Researcher: The target is the protein component of bacterial ribonuclease P: MGRYSFEKKWKVRKRQHYQAIYQEGRRLHSRNFVIVLRENSEGTVRFGITVGKKVGNAVKRNRIKRLLREYFRLNRDAFRGSTDIVVIARKDISSLNYRDVSSELNAVLKGR

The starting nanobody, numbered sequentially along its chain, is: QVQLQESGGGLVQPGGSLRLSCAASGSTSSIGYMGWYRQAPGKQRELVAAIDSGGDTYYADSVKGRFTISRDNAKNTVYLQMNSLKPEDTAVYYCTALHTRRYLLYWGQGTQVTVSS

Structure prediction before any mutation:
């Protein structure tokens, strides 16, 4: 049949899934991010990233996407459950490095 | 697995103060992010204040400077000190907690806050 990439298994990919998450999901707010959570039926945590226009130009937006992808890649084994998690960046945070992103998301998503 | 119990709501005059409390019980070792939401009749539920496991806080613009969130980790309790209350603060206030292993948000039953002369 088909074989599935582990990378694809860990991502929210379909537009209709993003729309359901935004409509039905619960919003958490941290210093720099909005995090939307919605239970799924997949038996795994899936990650999505949304970077808004107010973050800046393409260079700035792509940088924060890379930081967020790297965060999820390095931390995916710590995430258990059956929940979609979308991280939304809506302001210029180009001064943040990976340690800043990791520290903030850990305080929200992993506890201490 | 986590139960949340709010207290401290009530009727208060404009300009008054209330302190809400929310005690968590059950599997509390997996709780990080905690917060307060409110819902007025006919309106959508909105986040009021939140505090993460590191103690960093977030406030909605409508309450900033008037409300203070805090937590007592030894008691697994989060508080919302509400000062300078206005009629538009009238709502049911819900405590929430994120379970960090399941990524599920748990909710209390809500406590009514009414600001009216």
């Amino acid at each position: 049949m088909g074989r599935y990439s582990f990378e694809k298994k860990w991502k929210v990919r379909k537009r209709q899934h993003y729309q359901a998450i935004y409509q039905e999901g619960r919003r958490l707010h941290s210093r720099n991010f909005v995090i939307v959570l919605r239970e799924n039926s997949e038996g795994t945590v899936r990650f999505g990233i949304t970077v808004g226009k107010k973050v800046g130009n393409a260079v700035k937006r792509n940088r924060i996407k890379r930081l967020l992808r790297e965060y999820f890649r390095l931390n995916r084994d710590a995430f258990r459950g059956s929940t979609d998690i979308v991280v939304i960046a809506r302001k210029d945070i180009s001064s943040l490095n990976y340690r800043d992103v990791s520290s903030e998301l850990n305080a929200v998503l992993k506890g201490r | 697995q986590v139960q949340l119990q709010e207290s401290g709501g009530g009727l208060v005059q404009p300009g008054g103060s209330l302190r809400l409390s929310c005690a968590a019980s059950g599997s509390t070792s997996s709780i990080g992010y905690m917060g307060w939401y409110r819902q007025a009749p006919g309106k959508q539920r909105e986040l009021v204040a939140a505090i993460d496991s590191g103690g960093d806080t977030y406030y909605a613009d409508s309450v900033k400077g008037r409300f203070t969130i805090s937590r007592d980790n030894a008691k697994n309790t989060v508080y919302l000190q509400m000062n300078s209350l206005k009629p538009e603060d009238t709502a049911v206030y819900y405590c929430t907690a994120l379970h960090t292993r399941r990524y599920l948000l748990y909710w209390g039953q809500g406590t009514q806050v009414t600001v009216s002369s």

Modeller: Every structure and outcome here comes from prediction, and none from measurement.

Researcher: What does R101E, in the binder's CDR3, do?

Modeller: Predicted binding is about the same, so the starting design remains the parent. Arginine and glutamate both only graze target R80 and G81, which may be why reversing the charge matters so little.

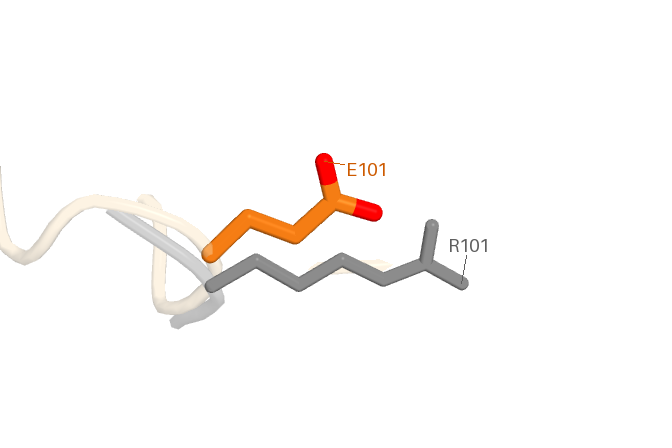
R101E, with no target residue near enough to draw; close-ups show the old side chain in gray, the new in orange and target residues in blue. Dashes in these pictures mark polar contacts in a single prediction; the description keeps to bonds found in a majority of the models.

Researcher: And R102Q, next along the loop?

Modeller: The predicted effect is neutral, and the parent stays. Either residue hydrogen-bonds to target T83 through its own backbone, which needs no particular side chain. Elsewhere, binder Y33 stops packing against target H29, at no evident cost.

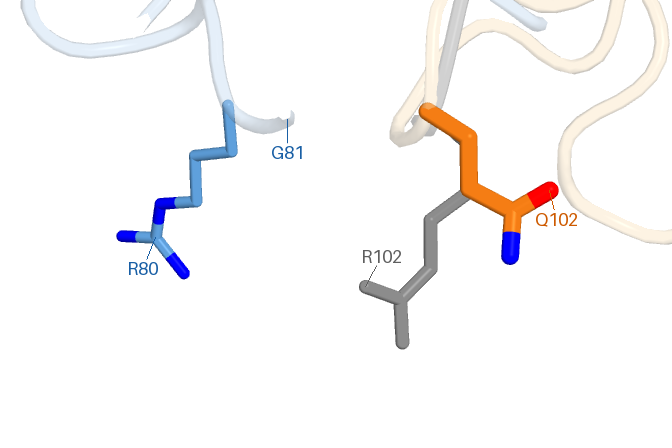
R102Q beside target R80 and G81.

Researcher: How about D52Y in CDR2?

Modeller: This variant is predicted to bind more weakly. The parent's aspartate rests against target A107 and V108, in a helix, while the tyrosine variant has no reliable placement. The ring may suit that spot poorly, but there are no new contacts to confirm it.

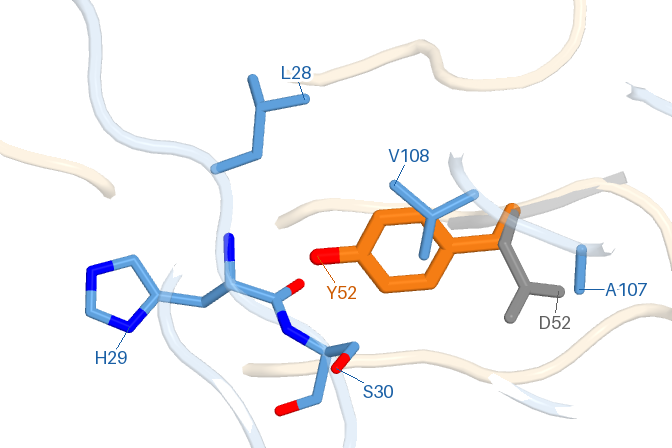
D52Y laid onto the parent's pose, near target H29, A107 and V108.

Researcher: What happens with G32L in CDR1?

Modeller: The modelled interface deteriorates sharply. Glycine only brushes target G111, and with leucine no convincing complex emerges. Perhaps there is no room for a large side chain, or the loop needs a backbone shape that glycine allows.

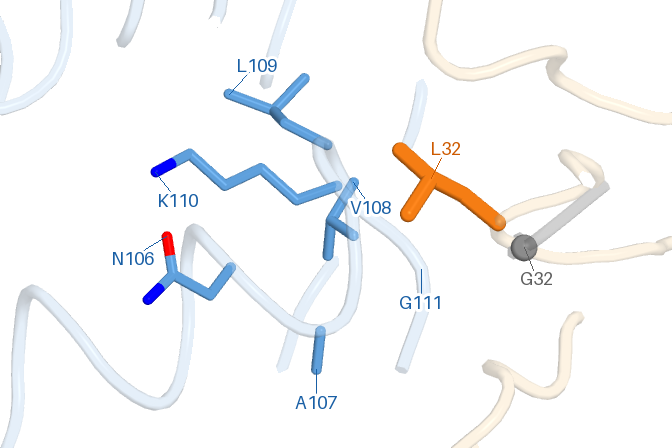
G32L on the parent's pose, beside target N106 through G111.

Researcher: And Y33L, in the same loop?

Modeller: The predicted effect is strongly negative. Tyrosine lies against target L28, H29 and V108 and hydrogen-bonds to the backbone of H29, bridging a strand and a helix. The variant cannot be placed reliably, plausibly because leucine lacks both the reach and the hydroxyl.

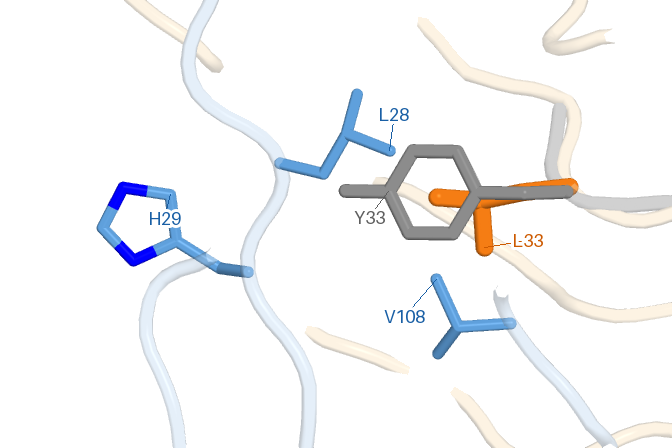
Y33L on the parent's pose, with target L28, H29 and V108.

Researcher: What about Y33K?

Modeller: It is expected to be a far weaker binder, with no settled position on the target. Lysine is long and can donate hydrogen bonds, but a flexible, charged chain seems a poor substitute for a ring lying against hydrophobic target L28 and V108.

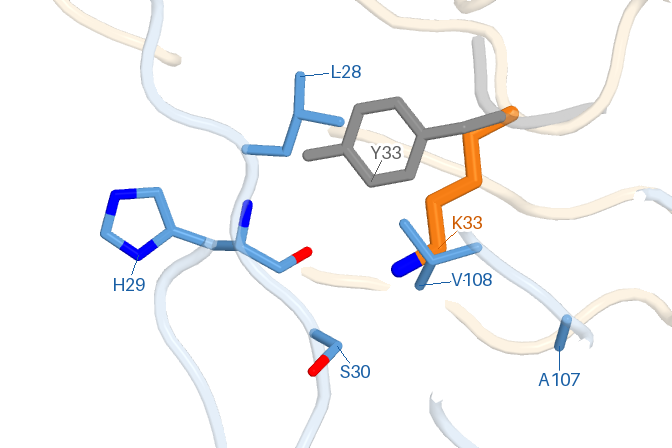
Y33K on the parent's pose, near target L28, H29, S30 and V108.

Researcher: Back in CDR3, what does L98V do?

Modeller: It is predicted to weaken binding. Leucine makes a hydrophobic contact with target L109, whereas the variant's contacts are uncertain. Valine is also hydrophobic but shorter, so I infer that reach matters here.

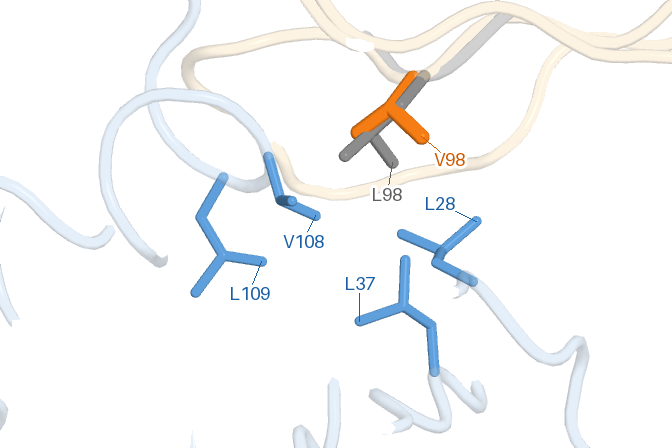
L98V among target L28, L37, V108 and L109.

Researcher: How does Y33F in CDR1 fare?

Modeller: It is predicted to bind far more weakly, and no dependable pose emerges. Phenylalanine keeps the ring and removes only the hydroxyl. That points to the hydrogen bond with the backbone of target H29: neither leucine, lysine nor phenylalanine offers a hydroxyl held on a rigid ring.

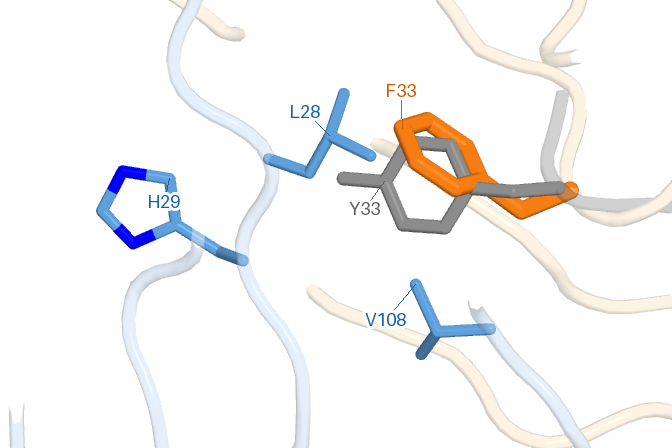
Y33F on the parent's pose, with target L28, H29 and V108.

Researcher: And R102S in CDR3?

Modeller: Predicted binding hardly changes, so the mutation is not kept. Serine retains the backbone hydrogen bond to target T83, although neighbouring binder Y103 loses its own. As with glutamine, the arginine side chain appears dispensable.

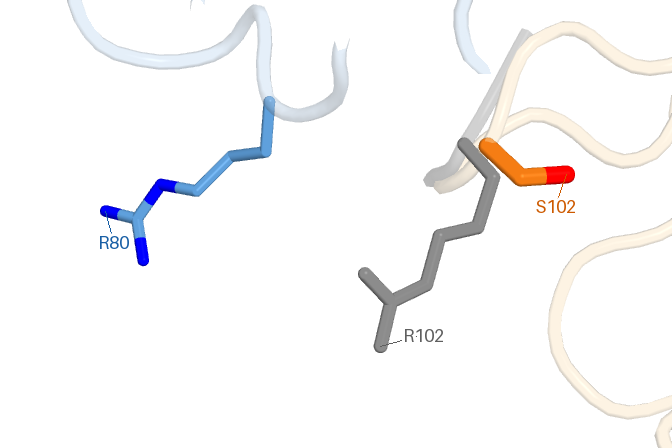
R102S beside target R80.

Researcher: What comes of D52S in CDR2?

Modeller: The modelled interface deteriorates badly. Aspartate's packing against target A107 and V108 gives way to an uncertain placement. Serine is small, so excess bulk cannot explain both this result and the tyrosine one.

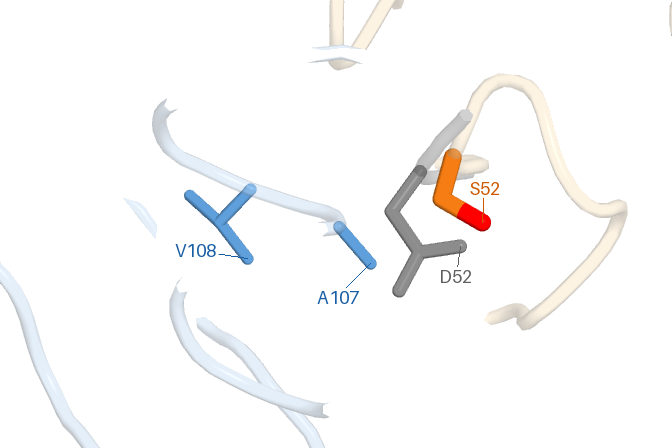
D52S on the parent's pose, with target A107 and V108.

Researcher: What about T100S in CDR3?

Modeller: The predicted effect is positive, and this variant becomes the parent. Threonine touches target L109 and K110, while serine touches only K110. Dropping a methyl group while keeping the hydroxyl may let the loop sit more comfortably at the end of the target's helix, though the contacts alone do not explain the gain.

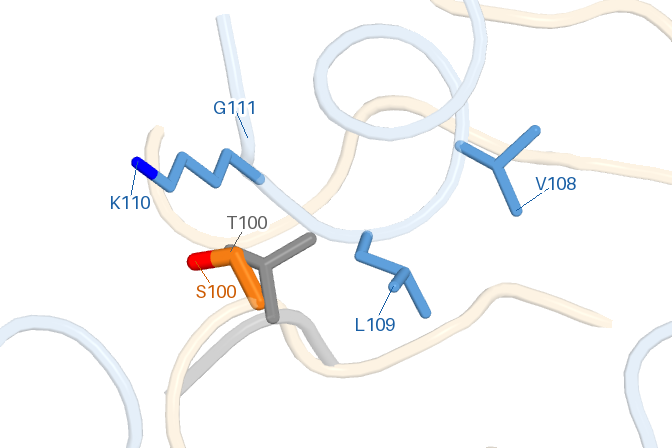
T100S beside target V108, L109, K110 and G111.

Researcher: And L98G on that parent?

Modeller: It is predicted to weaken binding greatly. Leucine now contacts target L28 as well as L109, and the glycine variant has no trustworthy pose. Shortening this side chain hurts and removing it hurts more, which suggests that it fills a hydrophobic space.

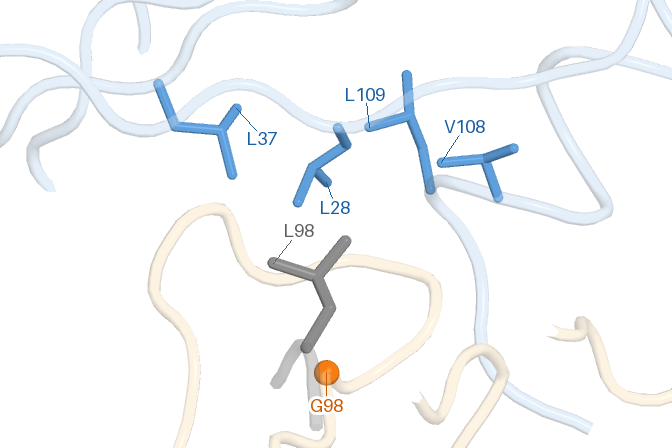
L98G on the parent's pose, among target L28, L37, V108 and L109.

Researcher: What does Y103L, also in CDR3, do?

Modeller: This variant is predicted to bind more tightly and becomes the parent, carrying T100S along. Like tyrosine, leucine nestles against target V45, F79, T83, I85 and L109, and its backbone makes a hydrogen bond to T83 that the previous parent lacks. A compact aliphatic side chain may fit this largely hydrophobic patch better and let the backbone settle.

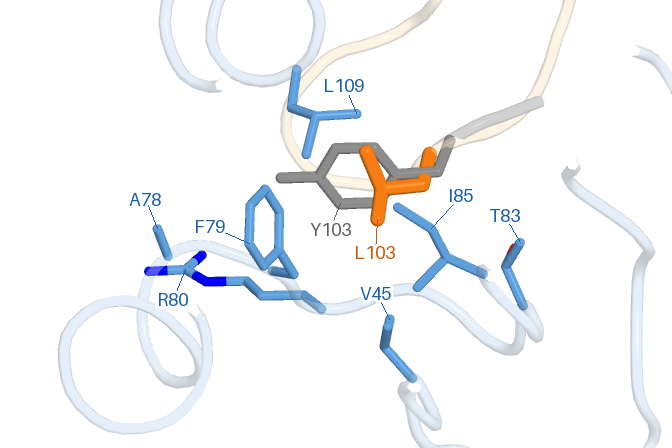
Y103L among target V45, F79, T83, I85 and L109.

Researcher: How about L105S, further along CDR3?

Modeller: It is expected to be a weaker binder. Leucine lies across target R26 and L28, whereas serine touches and hydrogen-bonds to R26 but loses L28. Binder L98 also trades target L109 for L37, and binder L103 loses its contact with target V45 and its backbone bond to T83. The new hydrogen bond apparently cannot make up for the disturbed packing.

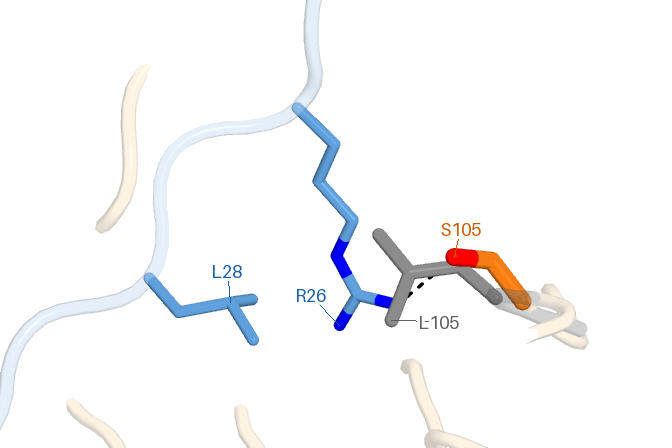
L105S beside target R26 and L28.

Researcher: What happens with Y58L in CDR2?

Modeller: The predicted effect is neutral, and the parent is unchanged. Tyrosine contacts only target H29, while leucine adds S30 and R31. Binder framework residue Y37 gains packing and hydrogen bonds with target H29, and binder R45 is no longer close to the like charge of target R26. Binder D52, however, loses target V108, and the extra contacts bring no net benefit.

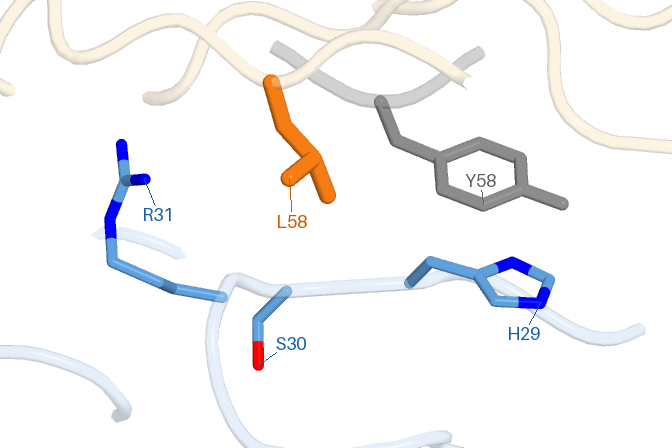
Y58L beside target H29, S30 and R31.

Researcher: And Y58V?

Modeller: The modelled interface improves, so Y58V joins T100S and Y103L in the parent. Valine keeps the contact with target H29 and adds S30, while binder Y33 gains a backbone-to-backbone hydrogen bond with target V108. Since leucine brings no such improvement, valine's shorter, branched shape may be what lets the binder seat better.

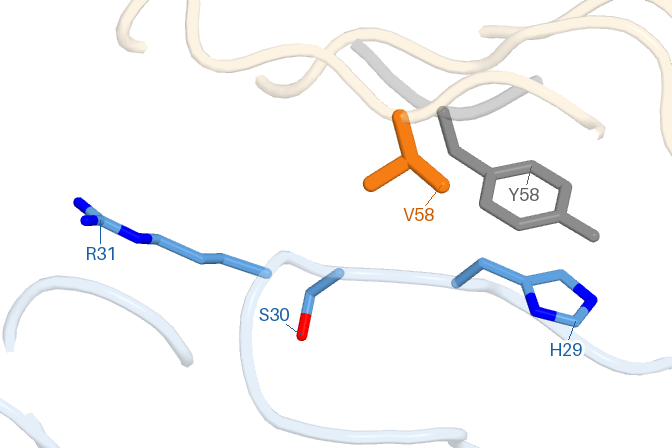
Y58V beside target H29, S30 and R31.

Researcher: What does D52G do in that same loop?

Modeller: The predicted effect is strongly negative. Aspartate still rests on target A107 and V108 in the parent, but the glycine variant cannot be positioned with any certainty. With tyrosine, serine and glycine all unfavourable, aspartate's particular shape or charge seems to matter, for reasons its contacts do not reveal.

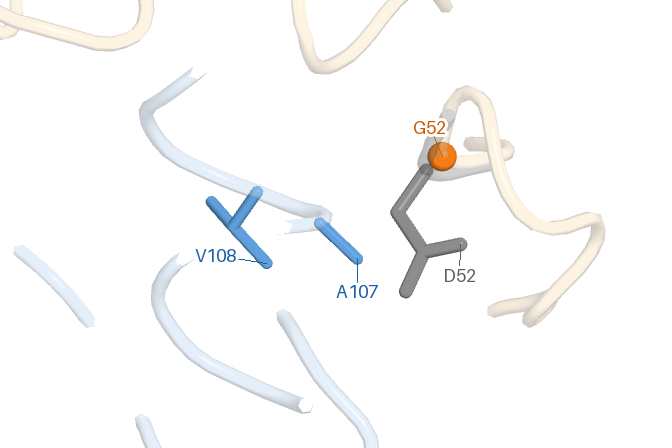
D52G on the parent's pose, with target A107 and V108.

Researcher: How does S100Q in CDR3 fare?

Modeller: It is predicted to bind far more weakly. Serine touches only target K110, while glutamine adds L109 and a hydrogen bond to the backbone of K110. Those gains do not account for the outcome, but serine's advantage over both threonine and glutamine suggests that space here is limited.

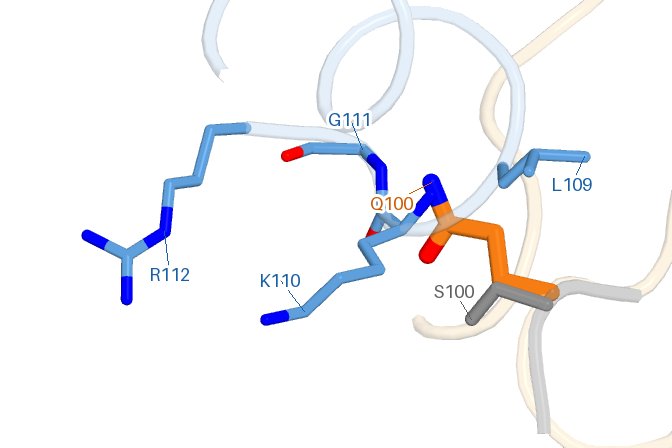
S100Q beside target L109, K110, G111 and R112.

Researcher: And L105F, in the same loop?

Modeller: The modelled interface deteriorates greatly. Phenylalanine meets target R26 and L28 just as leucine does, so the contacts give no explanation. Taken with serine, the result suggests a site that needs hydrophobic bulk but accommodates a rigid ring poorly.

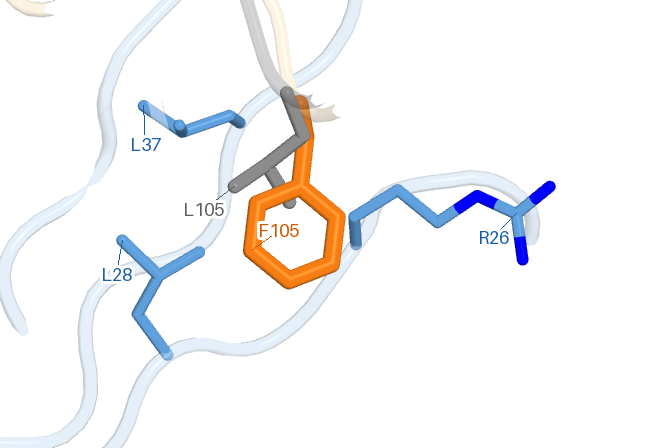
L105F near target R26, L28 and L37.

Researcher: Which design is best overall?

Modeller: The one carrying T100S, Y103L and Y58V, which is expected to be a far stronger binder than the starting design and has a confidently predicted interface. Its sequence is: QVQLQESGGGLVQPGGSLRLSCAASGSTSSIGYMGWYRQAPGKQRELVAAIDSGGDTVYADSVKGRFTISRDNAKNTVYLQMNSLKPEDTAVYYCTALHSRRLLLYWGQGTQVTVSS

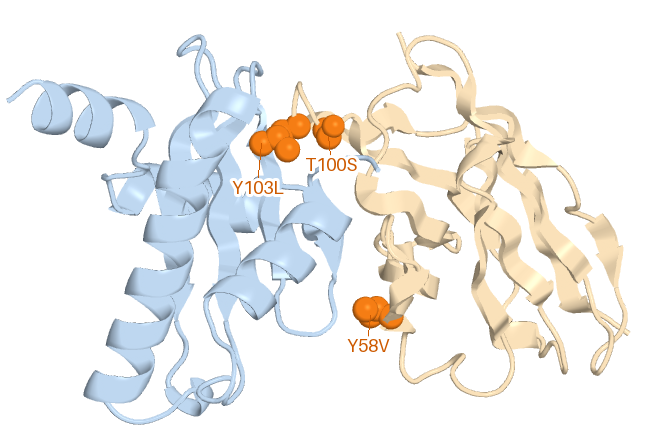
The whole final complex, with the target in pale blue, the binder in pale orange and the side chains that differ from the start as orange spheres.

Researcher: So what does this target want from a binder?

Modeller: The predictions favour well-fitted aliphatic side chains in CDR3. Binder L98 meets target L109, binder L103 sits among target V45, F79, T83 and L109, and binder L105 covers target R26 and L28. The backbone of binder residues 101 to 103 hydrogen-bonds to target R80, G81 and T83, and the side chains at 101 and 102 tolerate the changes tried.

In the other loops, they favour tyrosine at binder position 33, with its ring against target L28, H29 and V108 and its hydroxyl bonding to the H29 backbone. They also favour aspartate at 52, against target A107 and V108, and compact valine at 58, against target H29 and S30.

Small residues are preferred near target K110 and G111, namely glycine at binder position 32 and serine at 100. The predictions argue against enlarging those two, replacing binder Y33 or D52, shortening binder L98, or making 105 small and polar or aromatic. On this surface, a side chain's fit appears to matter more than an extra contact or hydrogen bond.